Mutations in a nanobody modelled against a polyhydroxyalkanoic acid system protein

A proline in a loop of the target, ringed by nanobody side chains, marks the site examined here. The target is a polyhydroxyalkanoic acid system protein from Candidatus Accumulibacter, and the site also includes an acidic helix end and a loop rich in leucine. All structures and binding effects described here are predicted by computation, and none has been measured.

Target sequence: MSDINIRRQHGKTRADARSSAEHMASELKEEFDLDYAWNGDVMRFKRPGLTGELSLDDSEVTLHIHLGFLLFALKPTIEREVHRFFDENFPT

Starting nanobody sequence: EVQLVESGGGLVQAGGSLRLSCAASGFTIRGKLATWYRQAPGKEREWVAAILGPDIIEYADSVKGRFTISRDNSKNTVYLQMNSLKPEDTAVYYCNVEDLDRLGPESRYWGQGTQVTVSS

This is the structural model for those sequences.
Amino acid sequence: MSDINIRRQHGKTRADARSSAEHMASELKEEFDLDYAWNGDVMRFKRPGLTGELSLDDSEVTLHIHLGFLLFALKPTIEREVHRFFDENFPT
Amino acid sequence: EVQLVESGGGLVQAGGSLRLSCAASGFTIRGKLATWYRQAPGKEREWVAAILGPDIIEYADSVKGRFTISRDNSKNTVYLQMNSLKPEDTAVYYCNVEDLDRLGPESRYWGQGTQVTVSS
Repeated sequence: MSDINIRRQHGKTRADARSSAEHMASELKEEFDLDYAWNGDVMRFKRPGLTGELSLDDSEVTLHIHLGFLLFALKPTIEREVHRFFDENFPT
Repeated sequence: EVQLVESGGGLVQAGGSLRLSCAASGFTIRGKLATWYRQAPGKEREWVAAILGPDIIEYADSVKGRFTISRDNSKNTVYLQMNSLKPEDTAVYYCNVEDLDRLGPESRYWGQGTQVTVSS
């Protein structure tokens, strides 16, 4: 109900995919004021009402976001913006 | 002029209590998301408590059961009651208010912070 899941083949080197993920994270931070940090090939991010993780391997990028009670009603808006930033940084 | 001003910080012994206040002027806090953050030197900031409405409240695990966030709309003020304080709670505490009807940095207001120091 309150989850956003995106999986995509990125078509990049792992280094380029990491740079794209970092750029997307900076856009999400500006838009939603979330904090993020890497642990290996997984980026975790959080703010009040939102947690998430982005995973990279050689071929795919995967994003999972969980919306808590504070942001539940805003899911359509948040999902639209998350997809926009994701598509900008990992175009098909 | 739009402003958030935190107060109530200070030095307290472990096990003690403090009450922080965040007074807003130039805009109304009713209906907005108010969040207390903290940042210790050399560490990343972290949120500790957030309130959107009387029954719409979340706490970080590290403070749950010890901290209580509340809001008085008639005084346009958000509070953080901090009980059972530990040295690990030492930080500058910041008040943040966010208009969830908007997005981007213009929807958010930050205070200047108030220092909380917990001695053992």

Numbering is sequential along each chain, not by an antibody scheme. Initially, the binder's Thr35, Tyr37, Trp47 and Ala50 surround target Pro48, while its Leu33, Ile56 and Glu58 meet target Leu70. CDR3 runs from target Leu71 and Leu74 to the helix end at Glu30, Glu31 and Phe32. Each variant is built from and compared with the reference, the best design up to that point.

1. Serine in place of Gly104 in the binder's CDR3 is predicted to weaken binding. The glycine forms a backbone-to-backbone hydrogen bond with target Glu31, whereas the variant cannot be placed reliably on the target. Glycine may permit a conformation or close approach that a side chain hinders.

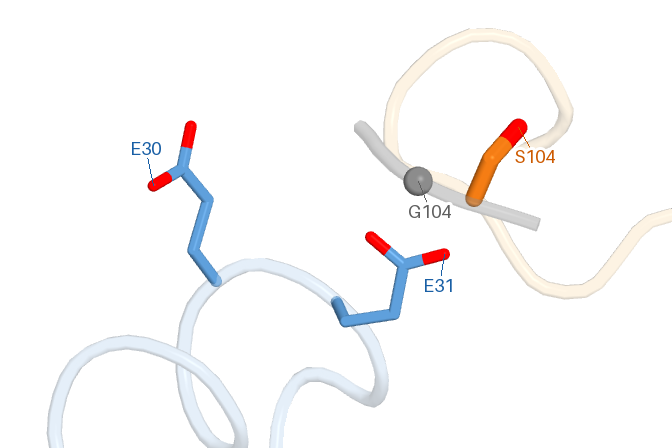
Serine in place of binder Gly104 near target Glu30 and Glu31, with the old residue gray, the new one orange and the target's residues blue. In every panel, a dashed line is a polar contact in that particular model; some don't hold up in repeat predictions, and the text doesn't count them.

2. The variant with tyrosine in place of the binder's Thr35 is predicted to be the weaker binder. The small CDR1 threonine rests against target Pro48, and with tyrosine no dependable arrangement of the complex emerges. An aromatic ring may be too bulky for this enclosed position.

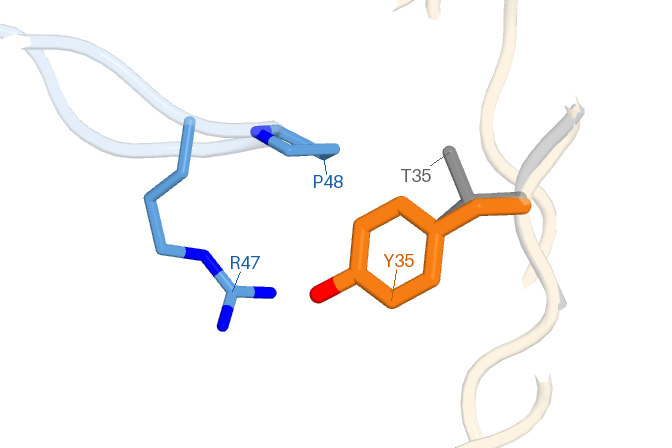
Tyrosine in place of binder Thr35, laid onto the reference pose beside target Arg47 and Pro48.

3. The computed effect of phenylalanine in place of the binder's Leu33 is a reduction in binding. This CDR1 leucine lies against target Leu70, but the variant's position is uncertain. Both side chains are hydrophobic, which suggests that shape or size matters here.

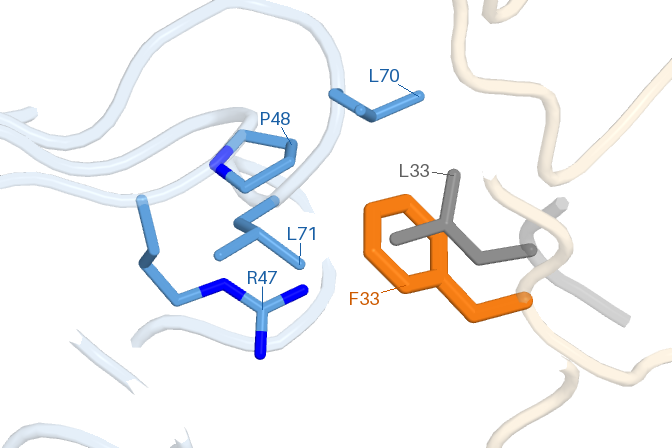
Phenylalanine in place of binder Leu33, with target Arg47, Pro48, Leu70 and Leu71.

4. With valine in place of the binder's Leu100, the modelled complex is likely looser than the reference complex. The CDR3 leucine nestles against target Leu71 and Leu74. The variant yields no trustworthy structure of the complex, but the shorter valine plausibly falls short of this hydrophobic pair.

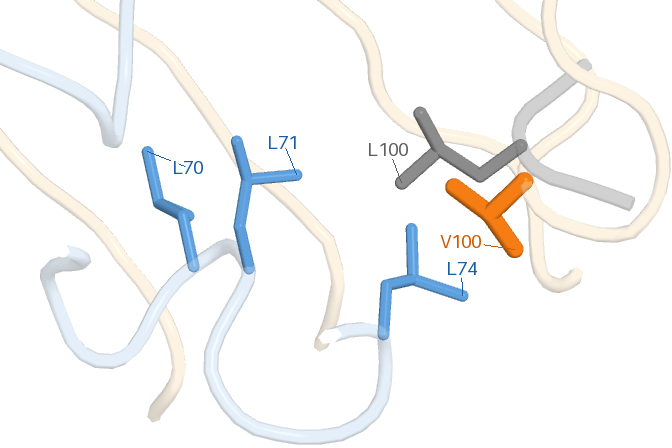
Valine in place of binder Leu100, with target Leu70, Leu71 and Leu74.

5. By the model's reckoning, histidine in place of the binder's Leu52 gives about as good a binder as the reference. Either side chain at this CDR2 position only grazes target Leu70, so little seems to be gained or lost. The starting design remains the reference.

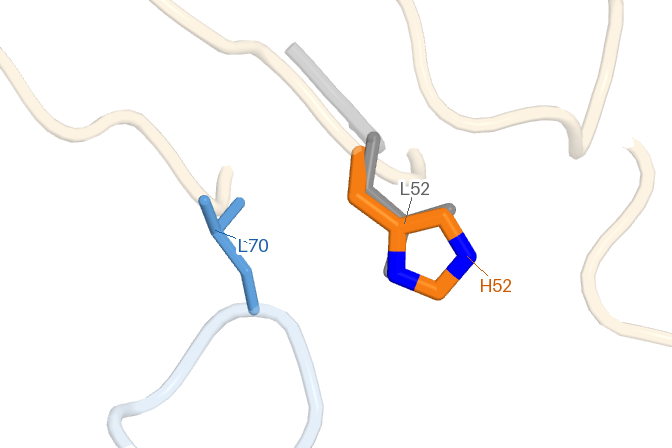
Histidine in place of binder Leu52, beside target Leu70.

6. Leucine in place of the binder's Gly104 is expected to weaken binding. As with serine, the binding mode becomes unclear, and the backbone hydrogen bond to target Glu31 cannot be confirmed. That a small polar residue and a larger hydrophobic one both fare worse suggests a need for glycine itself.

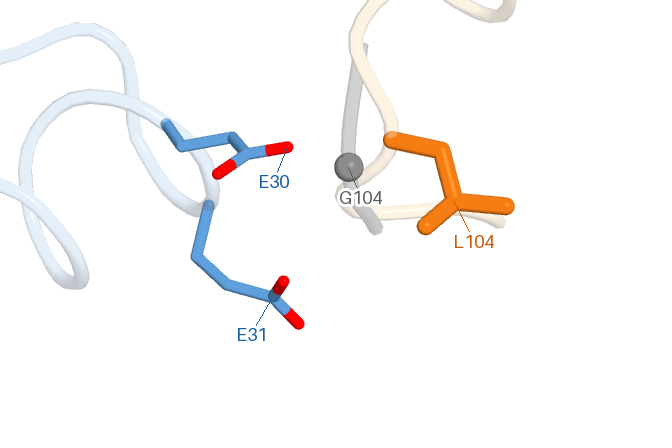
Leucine in place of binder Gly104, laid onto the reference pose near target Glu30 and Glu31.

7. The variant with valine in place of Leu52 and lysine in place of Glu58, both in the binder's CDR2, is predicted to be the weaker binder. In the reference, Leu52 only brushes target Leu70, whereas Glu58 contacts it and hydrogen-bonds to the backbone of target Phe69. The variant has no well-defined placement. Lysine cannot accept a hydrogen bond as glutamate does, a possible cause, though the two mutations are not separated.

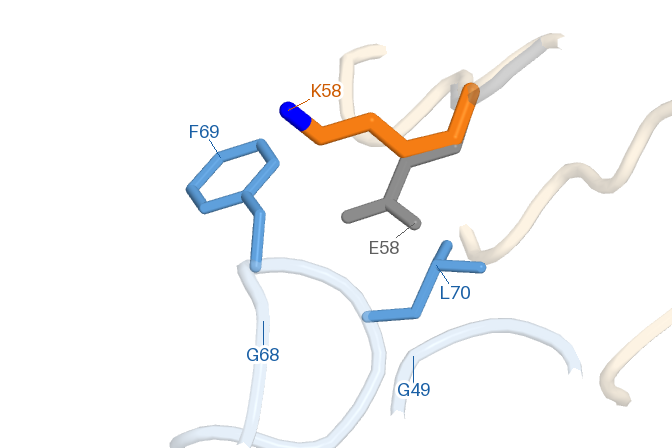
Lysine in place of binder Glu58, laid onto the reference pose with target Gly49, Gly68, Phe69 and Leu70.

8. The predicted effect of tryptophan in place of the binder's Leu103 is an improvement in binding. The CDR3 leucine contacts target Glu31 and Phe32. Tryptophan keeps these contacts and also reaches target Leu74 and Ile78, so its broad ring probably covers more of the hydrophobic surface between the helices. This variant becomes the reference.

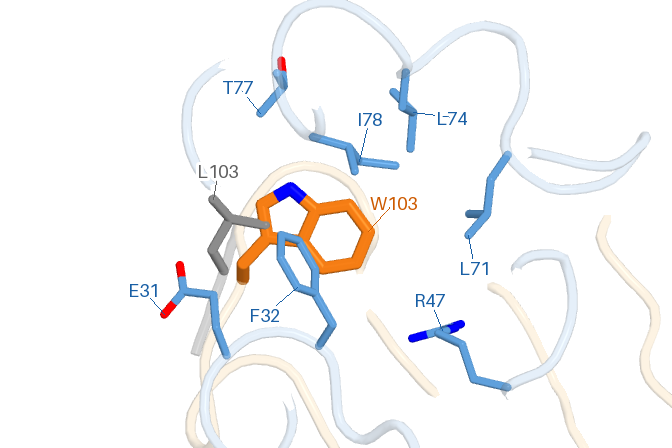
Tryptophan in place of binder Leu103, with target Glu31, Phe32, Leu74 and Ile78.

9. With asparagine in place of the binder's Arg108, the modelled complex is likely much looser. In the reference, this CDR3 arginine hydrogen-bonds to the backbone of target Glu30 and Glu31 and forms a salt bridge with target Asp33. The variant cannot be positioned with confidence. Short, neutral asparagine probably lacks the reach and charge that suit this acidic helix end.

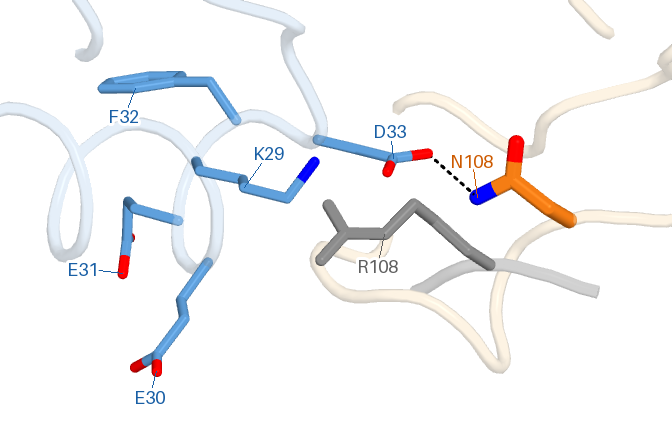
Asparagine in place of binder Arg108, with target Glu30, Glu31, Phe32 and Asp33.

10. By the model's reckoning, arginine in place of the binder's Leu52 gives a stronger binder. Where leucine skims target Leu70, arginine lies along it and hydrogen-bonds to its backbone. Length combined with a hydrogen-bond donor may explain why arginine helps where the shorter histidine does not. Arg52 joins Trp103 in the reference.

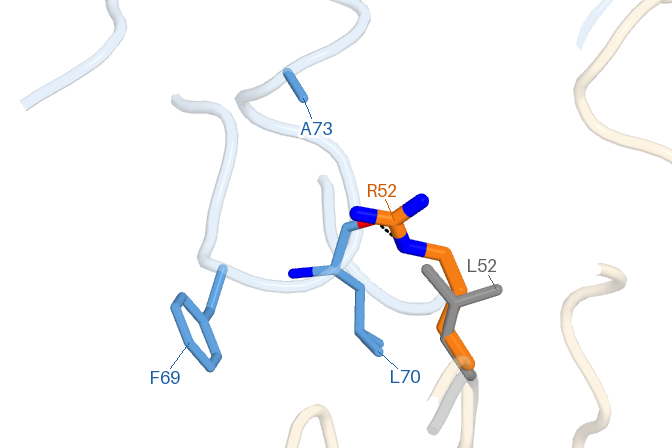
Arginine in place of binder Leu52, with target Phe69, Leu70 and Ala73.

11. Lysine in place of the binder's Trp103 is predicted to weaken binding. Lysine still touches target Glu31 and gains a salt bridge with target Glu81, but gives up the contacts with Phe32, Leu74 and Ile78. The new charge pair apparently does not repay the lost hydrophobic burial.

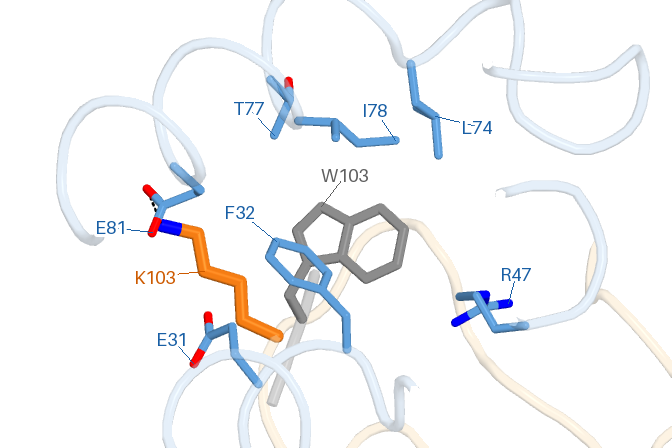
Lysine in place of binder Trp103, with target Glu31, Phe32, Leu74, Ile78 and Glu81.

12. The variant with phenylalanine in place of the binder's Thr35 is predicted to be by far the weaker binder. The ring still meets target Pro48, but binder Tyr37 loses that proline and binder Leu33 loses target Leu70. Binder Ala50 gains contact with Leu70, and binder Arg45 is no longer near the like charge of target Lys29, yet these shifts do not compensate. Together with the tyrosine variant, this suggests that a large ring here displaces neighbouring contacts.

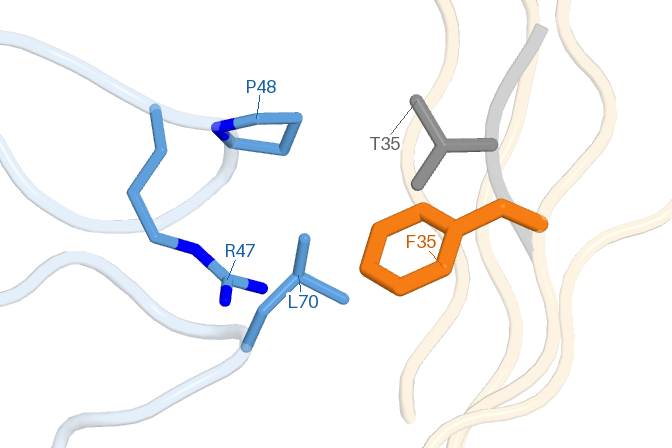
Phenylalanine in place of binder Thr35, with target Arg47, Pro48 and Leu70.

13. The computed effect of serine in place of Arg30 in the binder's CDR1, together with aspartate in place of Pro54 in its CDR2, is an improvement in binding. Neither position touches the target consistently before or after, so the contacts do not explain the gain, and neither mutation can be credited alone. Both enter the reference.

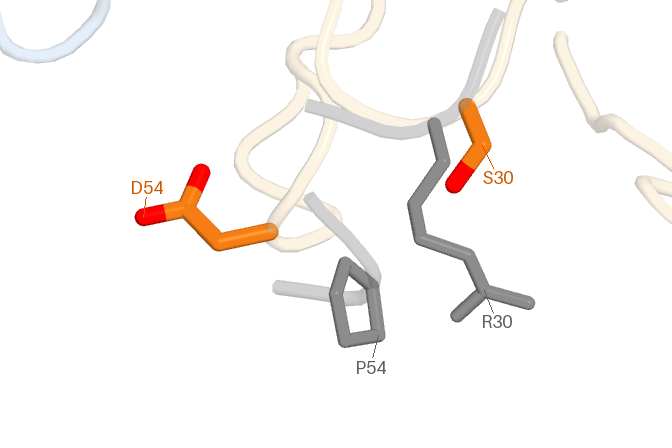
Serine in place of binder Arg30 and aspartate in place of binder Pro54, with no target residue near enough to be drawn.

14. With glutamine in place of the binder's Leu33 and isoleucine in place of its Arg52, the modelled complex is likely much looser. In the reference, both original residues contact target Leu70, and Arg52 hydrogen-bonds to the backbone of Leu70 and now also Phe69. No reliable binding mode is found for the variant. Glutamine is polar and the isoleucine side chain cannot hydrogen-bond, so either mutation could contribute.

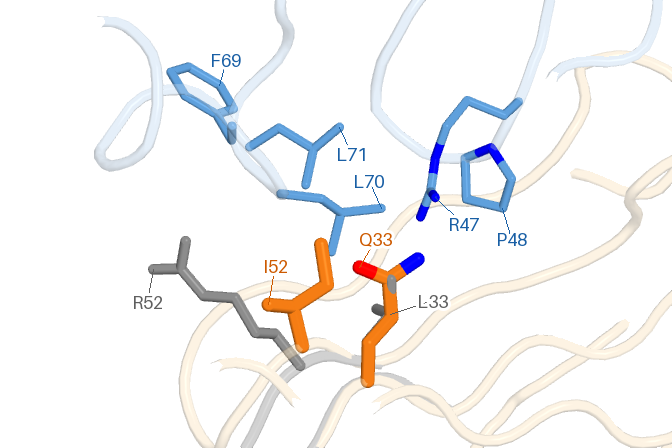
Glutamine in place of binder Leu33 and isoleucine in place of binder Arg52, laid onto the reference pose with target Pro48, Phe69, Leu70 and Leu71.

15. By the model's reckoning, isoleucine in place of the binder's Trp103 with histidine in place of its Arg108 gives a far weaker binder. Isoleucine keeps target Phe32 and meets Thr77, but loses Glu31, Leu74 and Ile78. Histidine touches target Asp33 without arginine's hydrogen bonds to the Glu30 and Glu31 backbone, and binder Pro105 loses target Glu30. These losses agree with the single mutations at both positions, but their shares are unknown.

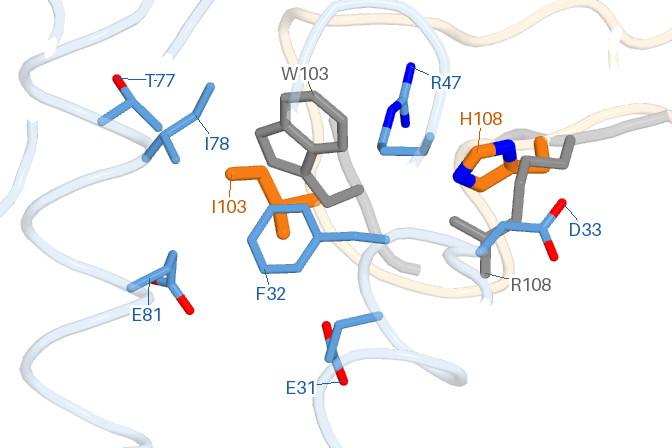
Isoleucine in place of binder Trp103 and histidine in place of binder Arg108, with target Glu31, Phe32, Asp33, Thr77 and Ile78.

16. Arginine in place of the binder's Glu58 is predicted to weaken binding greatly. Arginine lies against target Phe69 and Leu70, but glutamate's hydrogen bond to the Phe69 backbone disappears, as does the contact of binder Leu33 with Leu70. In keeping with the variant carrying Lys58, a long, positive side chain seems ill suited here.

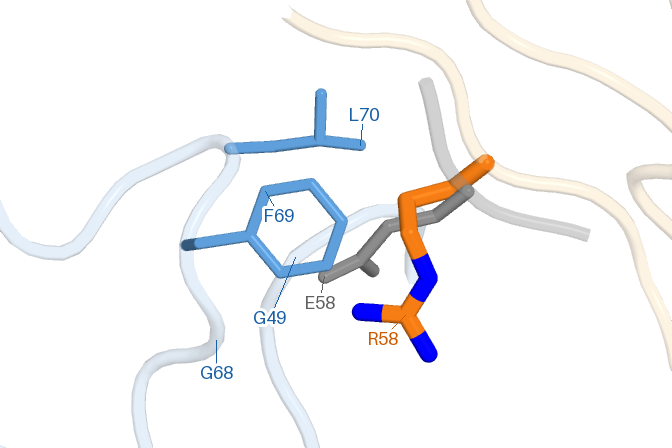
Arginine in place of binder Glu58, with target Gly49, Gly68, Phe69 and Leu70.

17. The variant with threonine in place of the binder's Arg52 and lysine in place of its Pro105 is predicted to be the weaker binder. Threonine still contacts target Leu70, but the hydrogen bonds to the Phe69 and Leu70 backbone are gone. Lysine only skims target Glu30, against which the CDR3 proline rests, and binder Leu33 loses target Leu70. Either mutation, or both, may be responsible.

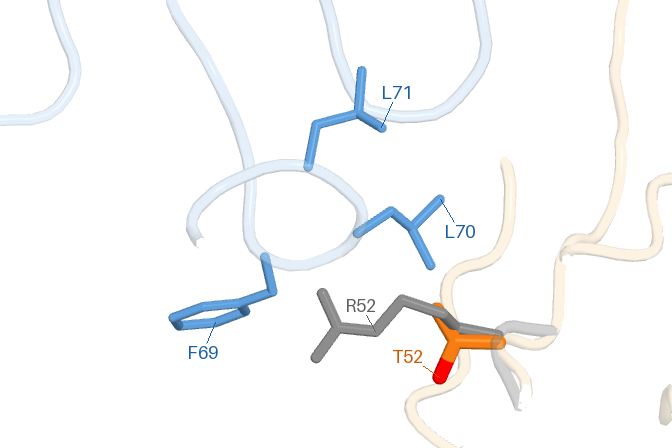
Threonine in place of binder Arg52, with target Phe69, Leu70 and Leu71.

18. The predicted effect of tyrosine in place of the binder's Lys32 is an improvement in binding. Neither side chain at this CDR1 position makes lasting contact with the target, so the contacts offer no explanation. The variant becomes the reference.

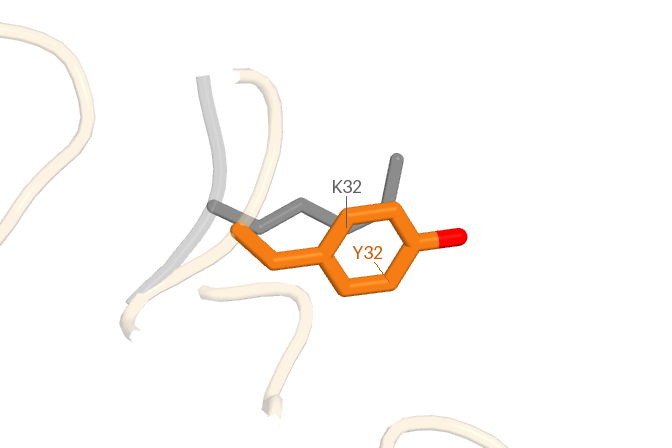
Tyrosine in place of binder Lys32, with no target residue near enough to be drawn.

The best design overall is variant 18, which carries Ser30, Tyr32, Arg52, Asp54 and Trp103. It is predicted to bind far better than the starting nanobody, and its interface is modelled with confidence.

Final nanobody sequence: EVQLVESGGGLVQAGGSLRLSCAASGFTISGYLATWYRQAPGKEREWVAAIRGDDIIEYADSVKGRFTISRDNSKNTVYLQMNSLKPEDTAVYYCNVEDLDRWGPESRYWGQGTQVTVSS

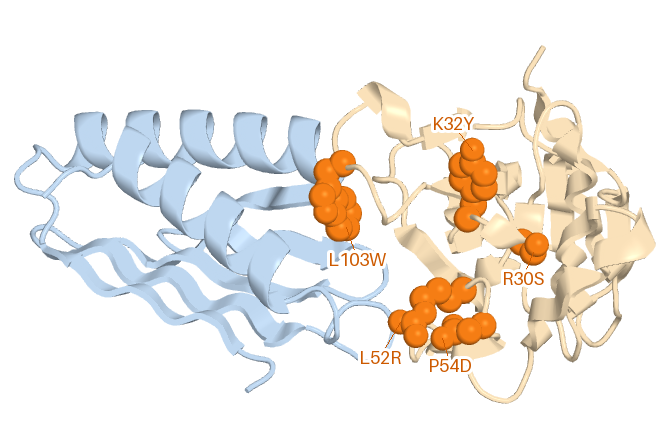
The whole final complex, with the target pale blue, the binder pale orange and the side chains that differ from the start as orange spheres.

Against this target, the predictions favor a broad aromatic side chain at binder position 103, spanning target Phe32, Leu74 and Ile78, with binder Leu100 beside target Leu71 and Leu74. At the acidic helix end, they favor the binder's Gly104 and Arg108, both hydrogen-bonded to the target backbone. Along target Phe69 and Leu70, they favor a long hydrogen-bond donor at binder position 52, leucine at 33 and glutamate at 58, although the final model shows Glu58 touching Leu70 without its earlier hydrogen bond. Beside target Pro48, they favor the small threonine at binder position 35.

The binder's Tyr37 and Trp47 also flank Pro48, its Ile56 meets target Phe69 and Leu70, its Arg45 pairs with target Asp33 and Asp35, and its Glu98 pairs with target Arg47, but none of these is tested by mutation. Ser30 with Asp54, and Tyr32, are favored without an evident contact. The predictions disfavor aromatic rings at binder positions 33 and 35, a positive charge at 58, a shorter side chain at 100 or 108, replacement of Gly104, and trading hydrophobic coverage at 103 for a salt bridge.